Biochemist: The target is bacterioferritin, an iron-storage protein from Brucella melitensis biotype 1.

Its sequence is: MKGEPKVIERLNDALFLELGAVNQYWLHYRLLNDWGYTRLAKKEREESIEEMHHADKLINRIIFFEGFPNLQTVSPLRIGQNVKEVLEADLKGEYDARASYKESREICDKLGDYVSKQLFDELLADEEGHIDFLETQLDLLAKIGEERYGQLNAAPADEAE

The starting 63-residue minibinder is: MTVKEQLLEEFKKEVKLIKTDIESYDLFKEYIEEVKPHLETEFERDEANFDFWNARIIARQNQ

Here is the predicted structure of the unmutated complex.
């Protein structure tokens, strides 16, 4: 089926953000794990895989529209130097994605593309869920301090999740 | 070498010959399905997904 050029453009804009998010969450997972914060590291690993699923949905929609998914470019990474900076960088990326998907769903709605609108609404809901998690973690970090927050996220080395 | 490591090396060689993003993505999905029966834990599946995903991206960026 031929899709609206503007919708295909917005799907590729989202794909650009999702591909960057995959790499950012994976690198943060590896850093947190190396620093010994294995519980938080597992959360970051799971988020990287979730962003891969988001990318898959976007790719499938672009192909359905007979468009060309751009898999060569990714959004810039924001790399934290400590646990607080990791959470802050992830949160900024989530707010950027939220803003983009909110605009994209409005464009789809105005063009009568309700299936693409529903896709962006699903992605938007997932991003807001992760924003809630990150804001809760940053609030907790501020209340108990970085050392105690790190202890909560430092599971024993042999504990598998 | 594990089965995953062997398949990843085969994937890296094959994906370099692919000219389109769609074909490279299809190849990635095929290899993930082939490796999946050899993986037992969520950790192993997540590591494999990323390893094949990243190998595909690097191959596309070098073209």
């Amino acid at each position: 089926m031929k899709g609206e050029p503007k919708v295909i453009e917005r799907l590729n804009d989202a794909l650009f953000l999702e591909l960057g998010a995959v790499n950012q969450y994976w690198l943060h997972y590896r850093l947190l794990n190396d620093w010994g914060y294995t519980r938080l590291a597992k959360k970051e690993r799971e988020e990287s895989i979730e962003e891969m699923h988001h990318a898959d949905k976007l790719i499938n929609r672009i192909i359905f529209f007979e468009g060309f998914p751009n898999l060569q470019t990714v959004s810039p990474l924001r790399i934290g130097q400590n646990v607080k900076e990791v959470l802050e960088a992830d949160l900024k990326g989530e707010y950027d994605a939220r803003a983009s998907y909110k605009e994209s769903r409005e464009i789809c709605d105005k063009l009568g593309d309700y299936v693409s609108k529903q896709l962006f609404d699903e992605l938007l809901a997932d991003e807001e869920g992760h924003i809630d998690f990150l804001e809760t973690q940053l609030d907790l970090l501020a209340k108990i301090g970085e050392e105690r927050y790190g202890q909560l996220n430092a599971a024993p080395a042999d504990e598998a999740e | 070498m594990t089965v995953k490591e062997q398949l990843l090396e085969e994937f890296k060689k094959e994906v370099k010959l692919i000219k389109t993003d769609i074909e490279s993505y299809d190849l990635f999905k095929e290899y993930i399905e082939e490796v999946k029966p050899h993986l037992e834990t969520e950790f192993e599946r997540d590591e494999a997904n990323f390893d094949f995903w990243n190998a595909r991206i690097i191959a596309r960026q070098n073209q």

Where is the site?

Structural biologist: It spans a helical surface and an adjoining loop, target residues G67 to V74. All structures and binding outcomes here are computed predictions, not assay results.

Biochemist: The first round is W53→K, in helix 3. What happens?

Structural biologist: Predicted binding is greatly reduced. Binder W53 lies against target L19, V22, M52 and A55, and with lysine the binder cannot be placed reliably. That nonpolar patch probably suits a broad ring better than a charge. The start remains the parent sequence.

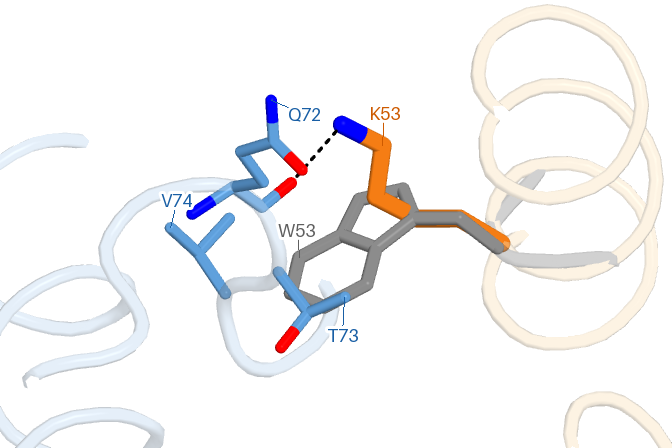
W53→K near target Q72, T73 and V74, with the old binder overlaid on the new pose (old side chain gray, new orange, target residues blue). Each close-up shows one of several predicted models, with close polar atoms joined by dashes; the text follows the consensus of the predictions, so the two can differ.

Biochemist: What about F43→I/I57→L, also in helix 3?

Structural biologist: The pair is superior by the score and becomes the parent sequence. Binder F43 rests on target R45, whereas isoleucine only grazes Y29, R45 and E161. Binder position 57 brushes target L71 before and after, with leucine also reaching N23. These light contacts don't explain the gain, and neither substitution can be credited alone.

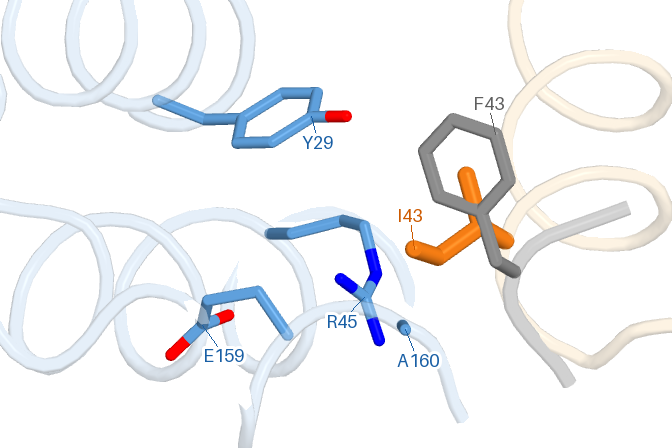
F43→I with target Y29, R45, E159 and A160.

Biochemist: And I58→V?

Structural biologist: Predicted binding is essentially unchanged, so I58 stays. Neither side chain at this helix 3 position keeps contact with the target.

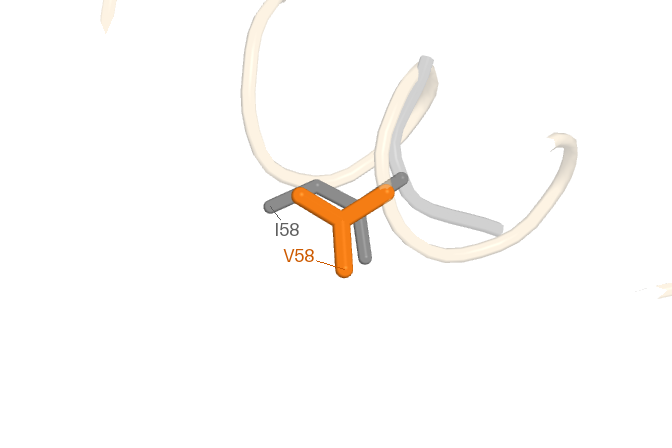
I58→V, with no target residue close enough to show.

Biochemist: How does I22→V fare in helix 2?

Structural biologist: It is expected to help, and joins the parent sequence. Valine is one carbon smaller, but both side chains sit against target I63 and P69, so the contacts leave the cause open.

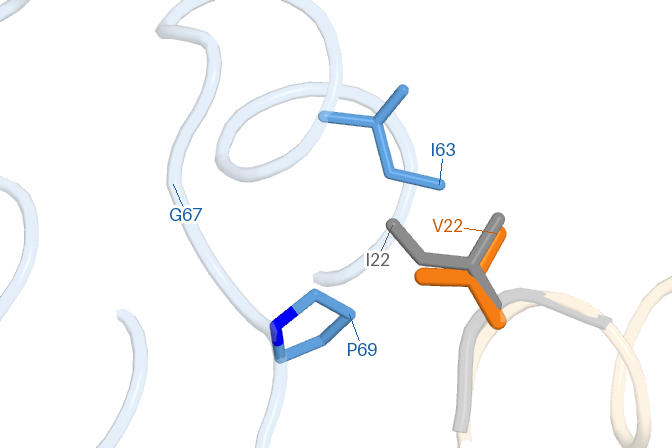
I22→V beside target I63, G67 and P69.

Biochemist: What comes of K29→E/N49→W/F50→W?

Structural biologist: A large predicted loss, so none is kept. In helix 2, binder position 29 loses its salt bridge to target D56. In helix 3, W49 presses on target I49, M52 and H53, while W50 keeps target W26 and M52 but loses V22 and N23. The binder shifts, and its D21 gives up a hydrogen bond to the target's L71 backbone. Charge reversal, added bulk or both could be responsible.

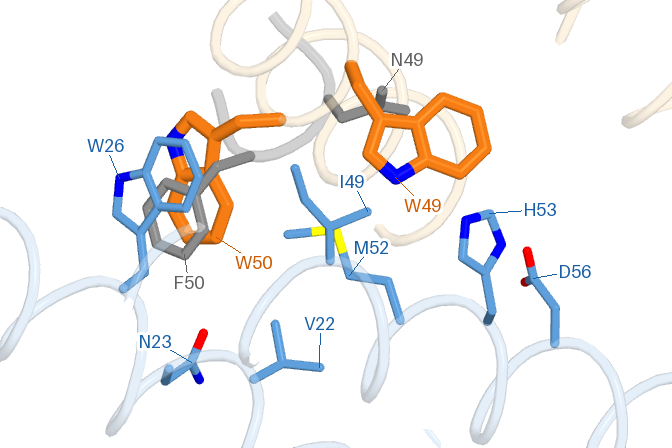
N49→W/F50→W among target V22, W26, I49, M52 and H53.

Biochemist: And the round with D21→L/E47→F/R60→H?

Structural biologist: It is far inferior by the score and is dropped. In the parent sequence, binder D21 hydrogen-bonds to the target's L71 backbone, binder E47 does so to target Y29, and binder R60 leans on target Q72. The variant has no dependable placement, perhaps because leucine and phenylalanine side chains cannot form those bonds.

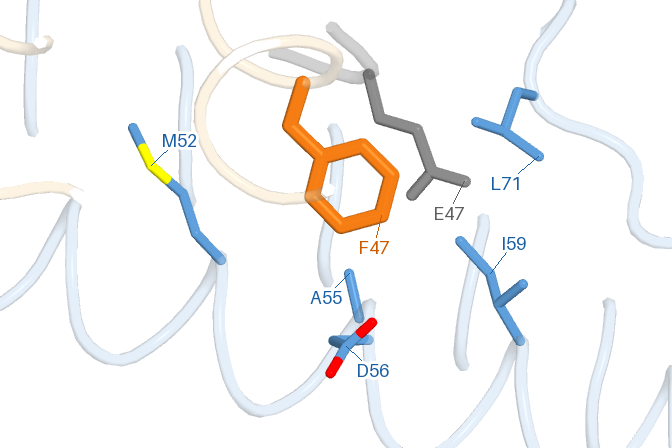
E47→F near target M52, A55, D56, I59 and L71, with the old binder overlaid on the new pose.

Biochemist: What does V3→I do in helix 1?

Structural biologist: It leaves predicted binding about level, and V3 is retained. Neither residue steadily touches the target, though a few contacts shift elsewhere.

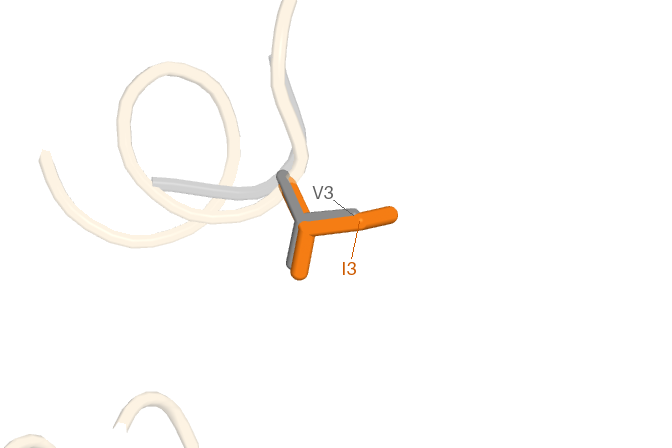
V3→I, with no target residue in range.

Biochemist: How about V22→I/D26→Y/R56→M?

Structural biologist: This is slightly superior by the score, and all three enter the parent sequence. The restored binder I22 still meets target I63 and P69. Nearby in helix 2, Y26 skims target I63, where aspartate had no lasting contact. In helix 3, M56 trades arginine's hydrogen bond to the target's L71 backbone for packing against that residue. Methionine plausibly suits a leucine neighbor, but its effect isn't isolated.

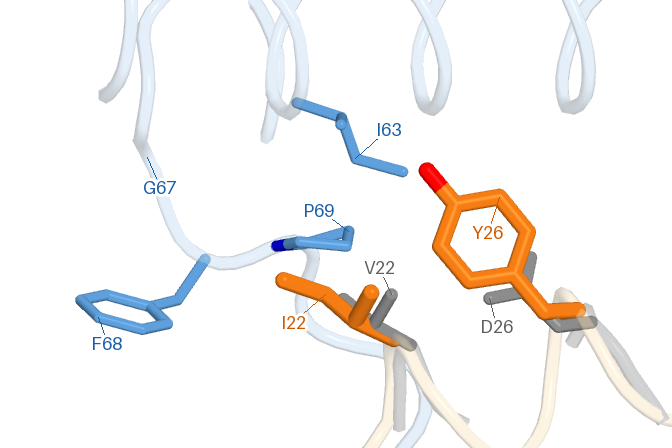
V22→I/D26→Y with target I63, G67, F68 and P69.

Biochemist: And D46→E, in helix 3?

Structural biologist: Predicted binding is slightly reduced, so D46 stays. Both acids form a salt bridge with target R45 and touch I49, but glutamate no longer packs against that arginine, and binder E42 loses its own bridge to it. The extra length may disturb the fit.

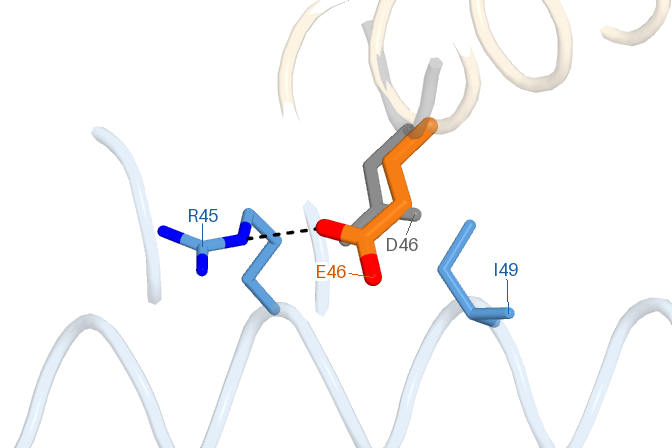
D46→E beside target R45 and I49.

Biochemist: What follows from L17→N?

Structural biologist: There is no appreciable predicted gain or loss, and the parent sequence stands. This helix 1 position has no stable target partner with either residue, which may be why it tolerates a polar one.

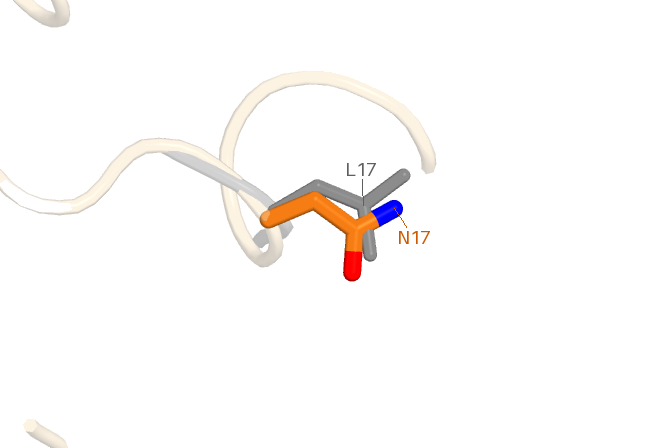
L17→N, with no target residue near enough to draw.

Biochemist: What about N49→L/F50→I/R60→L?

Structural biologist: Together they are expected to hurt badly, and are not kept. Binder positions 49 and 60 still touch target M52 and L71, respectively. Position 50 keeps target W26 but exchanges V22 for I49 and M52, while binder I22 and Y25 lose packing on target I63 and D56. The missing phenyl ring may matter, although the other substitutions could contribute.

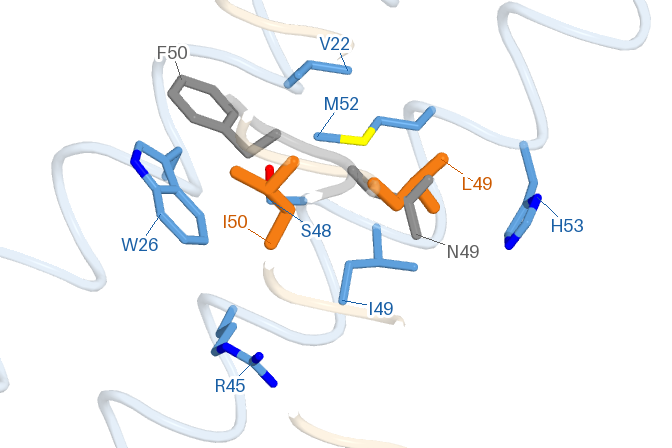
N49→L/F50→I among target V22, W26, I49 and M52.

Biochemist: How does D21→L/I22→S/R60→S compare?

Structural biologist: By the score it is far inferior, leaving the parent sequence in place. Binder L21 touches target P69 and L71 but lacks aspartate's hydrogen bond, and binder S22 keeps target I63 while losing P69. Binder S60 retains target L71 and adds a backbone hydrogen bond to Q72, which apparently cannot offset the losses along the loop.

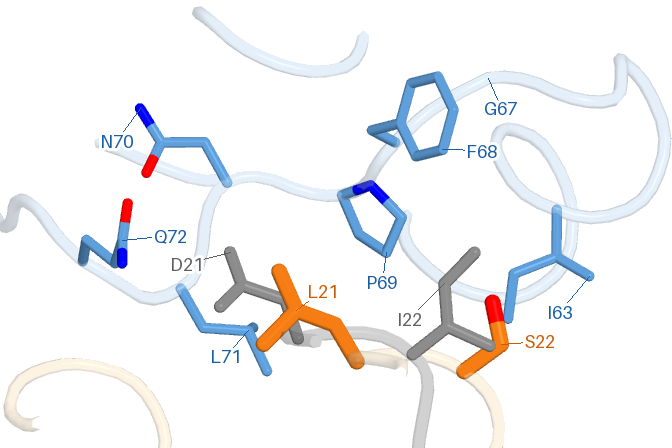
D21→L/I22→S with target I63, P69, L71 and Q72.

Biochemist: And D46→T/R60→N?

Structural biologist: Predicted binding is sharply reduced, and the pair is discarded. Binder D46 pairs with target R45 and binder R60 lies on target L71, but the variant yields no trustworthy arrangement. Removing the charge facing R45 is one possible cause, inseparable here from shortening position 60.

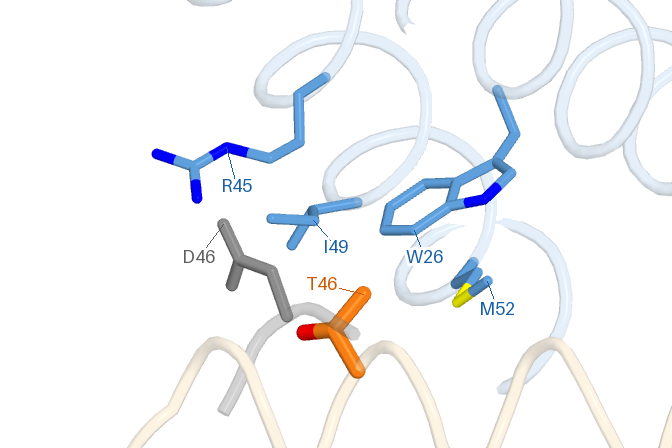
D46→T with target W26, R45, I49 and M52.

Biochemist: What does I22→M/I43→Y/W53→I give?

Structural biologist: A heavy predicted loss, so the parent sequence holds. Beforehand, binder I22 meets target I63 and P69, binder I43 grazes target Y29 and R45, and binder W53 covers target L19, M52 and A55. Afterward, the binder's position is uncertain. As with lysine earlier, losing the tryptophan ring is a suspect, though here it isn't the only change.

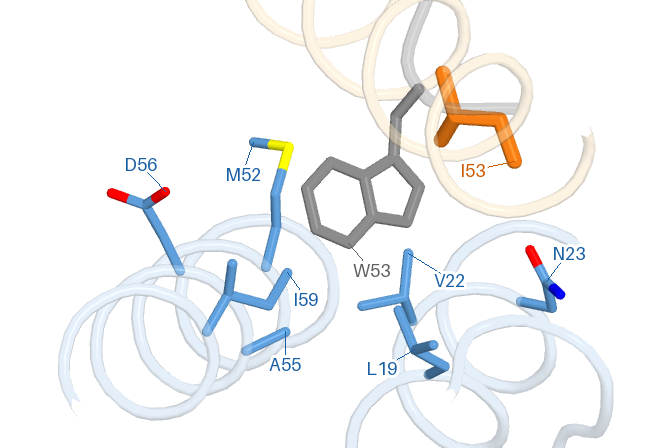
W53→I among target L19, V22, M52 and A55.

Biochemist: And D21→Y/F50→L/L57→F?

Structural biologist: That set is expected to hurt greatly and is not adopted. Binder Y21 keeps a hydrogen bond to the target's L71 backbone, adds one to P69 and touches F68. Binder position 50 swaps target V22 for M52, and position 57 leaves target L19 and L71 for Q72 and V74. Binder E47 also loses its bond to target Y29. New loop contacts may come at the expense of the fit on the helices.

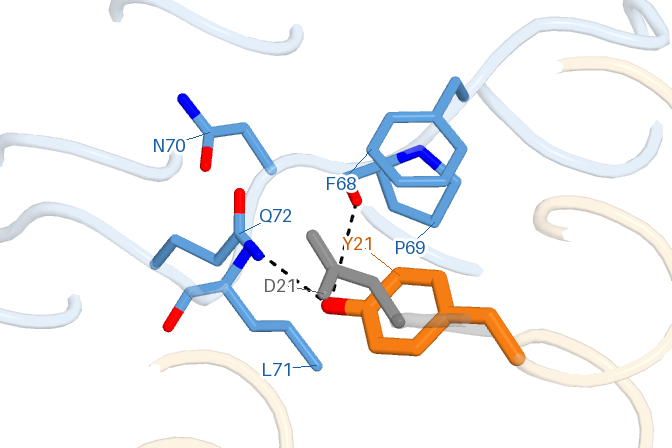
D21→Y beside target F68, P69, N70, L71 and Q72.

Biochemist: Which design is best overall?

Structural biologist: The one carrying D26→Y/F43→I/R56→M/I57→L, with position 22 back to isoleucine. Its predicted binding is greatly improved over the start.

Its sequence is: MTVKEQLLEEFKKEVKLIKTDIESYYLFKEYIEEVKPHLETEIERDEANFDFWNAMLIARQNQ

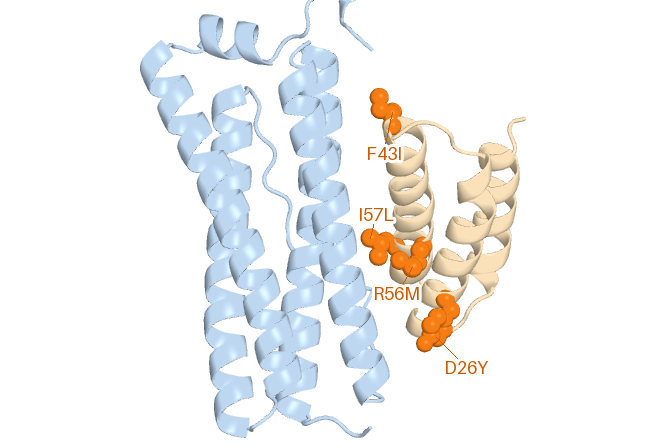
The final complex, with the target pale blue, the binder pale orange and side chains that differ from the start as orange spheres.

Biochemist: So what does this target want from a binder?

Structural biologist: The predictions favor an aromatic center, with binder W53 on target L19, M52 and A55, and binder F50 on target V22 and W26. Around it they favor matched polar groups: binder D46 for target R45, binder E47 for target Y29, binder Y25 and K29 for target D56, and binder D21 for the target's L71 backbone.

Near the loop, they favor valine or isoleucine at binder position 22, with valine ahead when compared alone, and nonpolar M56 and L57 against target L71. Those two, like binder Y26 and I43, are supported only in combination. The substitutions at binder positions 3, 17 and 58 make little difference.

The predictions argue strongly against lysine at binder position 53 and mildly against a longer acid at 46. Less certainly, since these changes come in groups, they disfavor replacing binder F50, reversing the charge at 29, or removing the acids at 21, 46 and 47.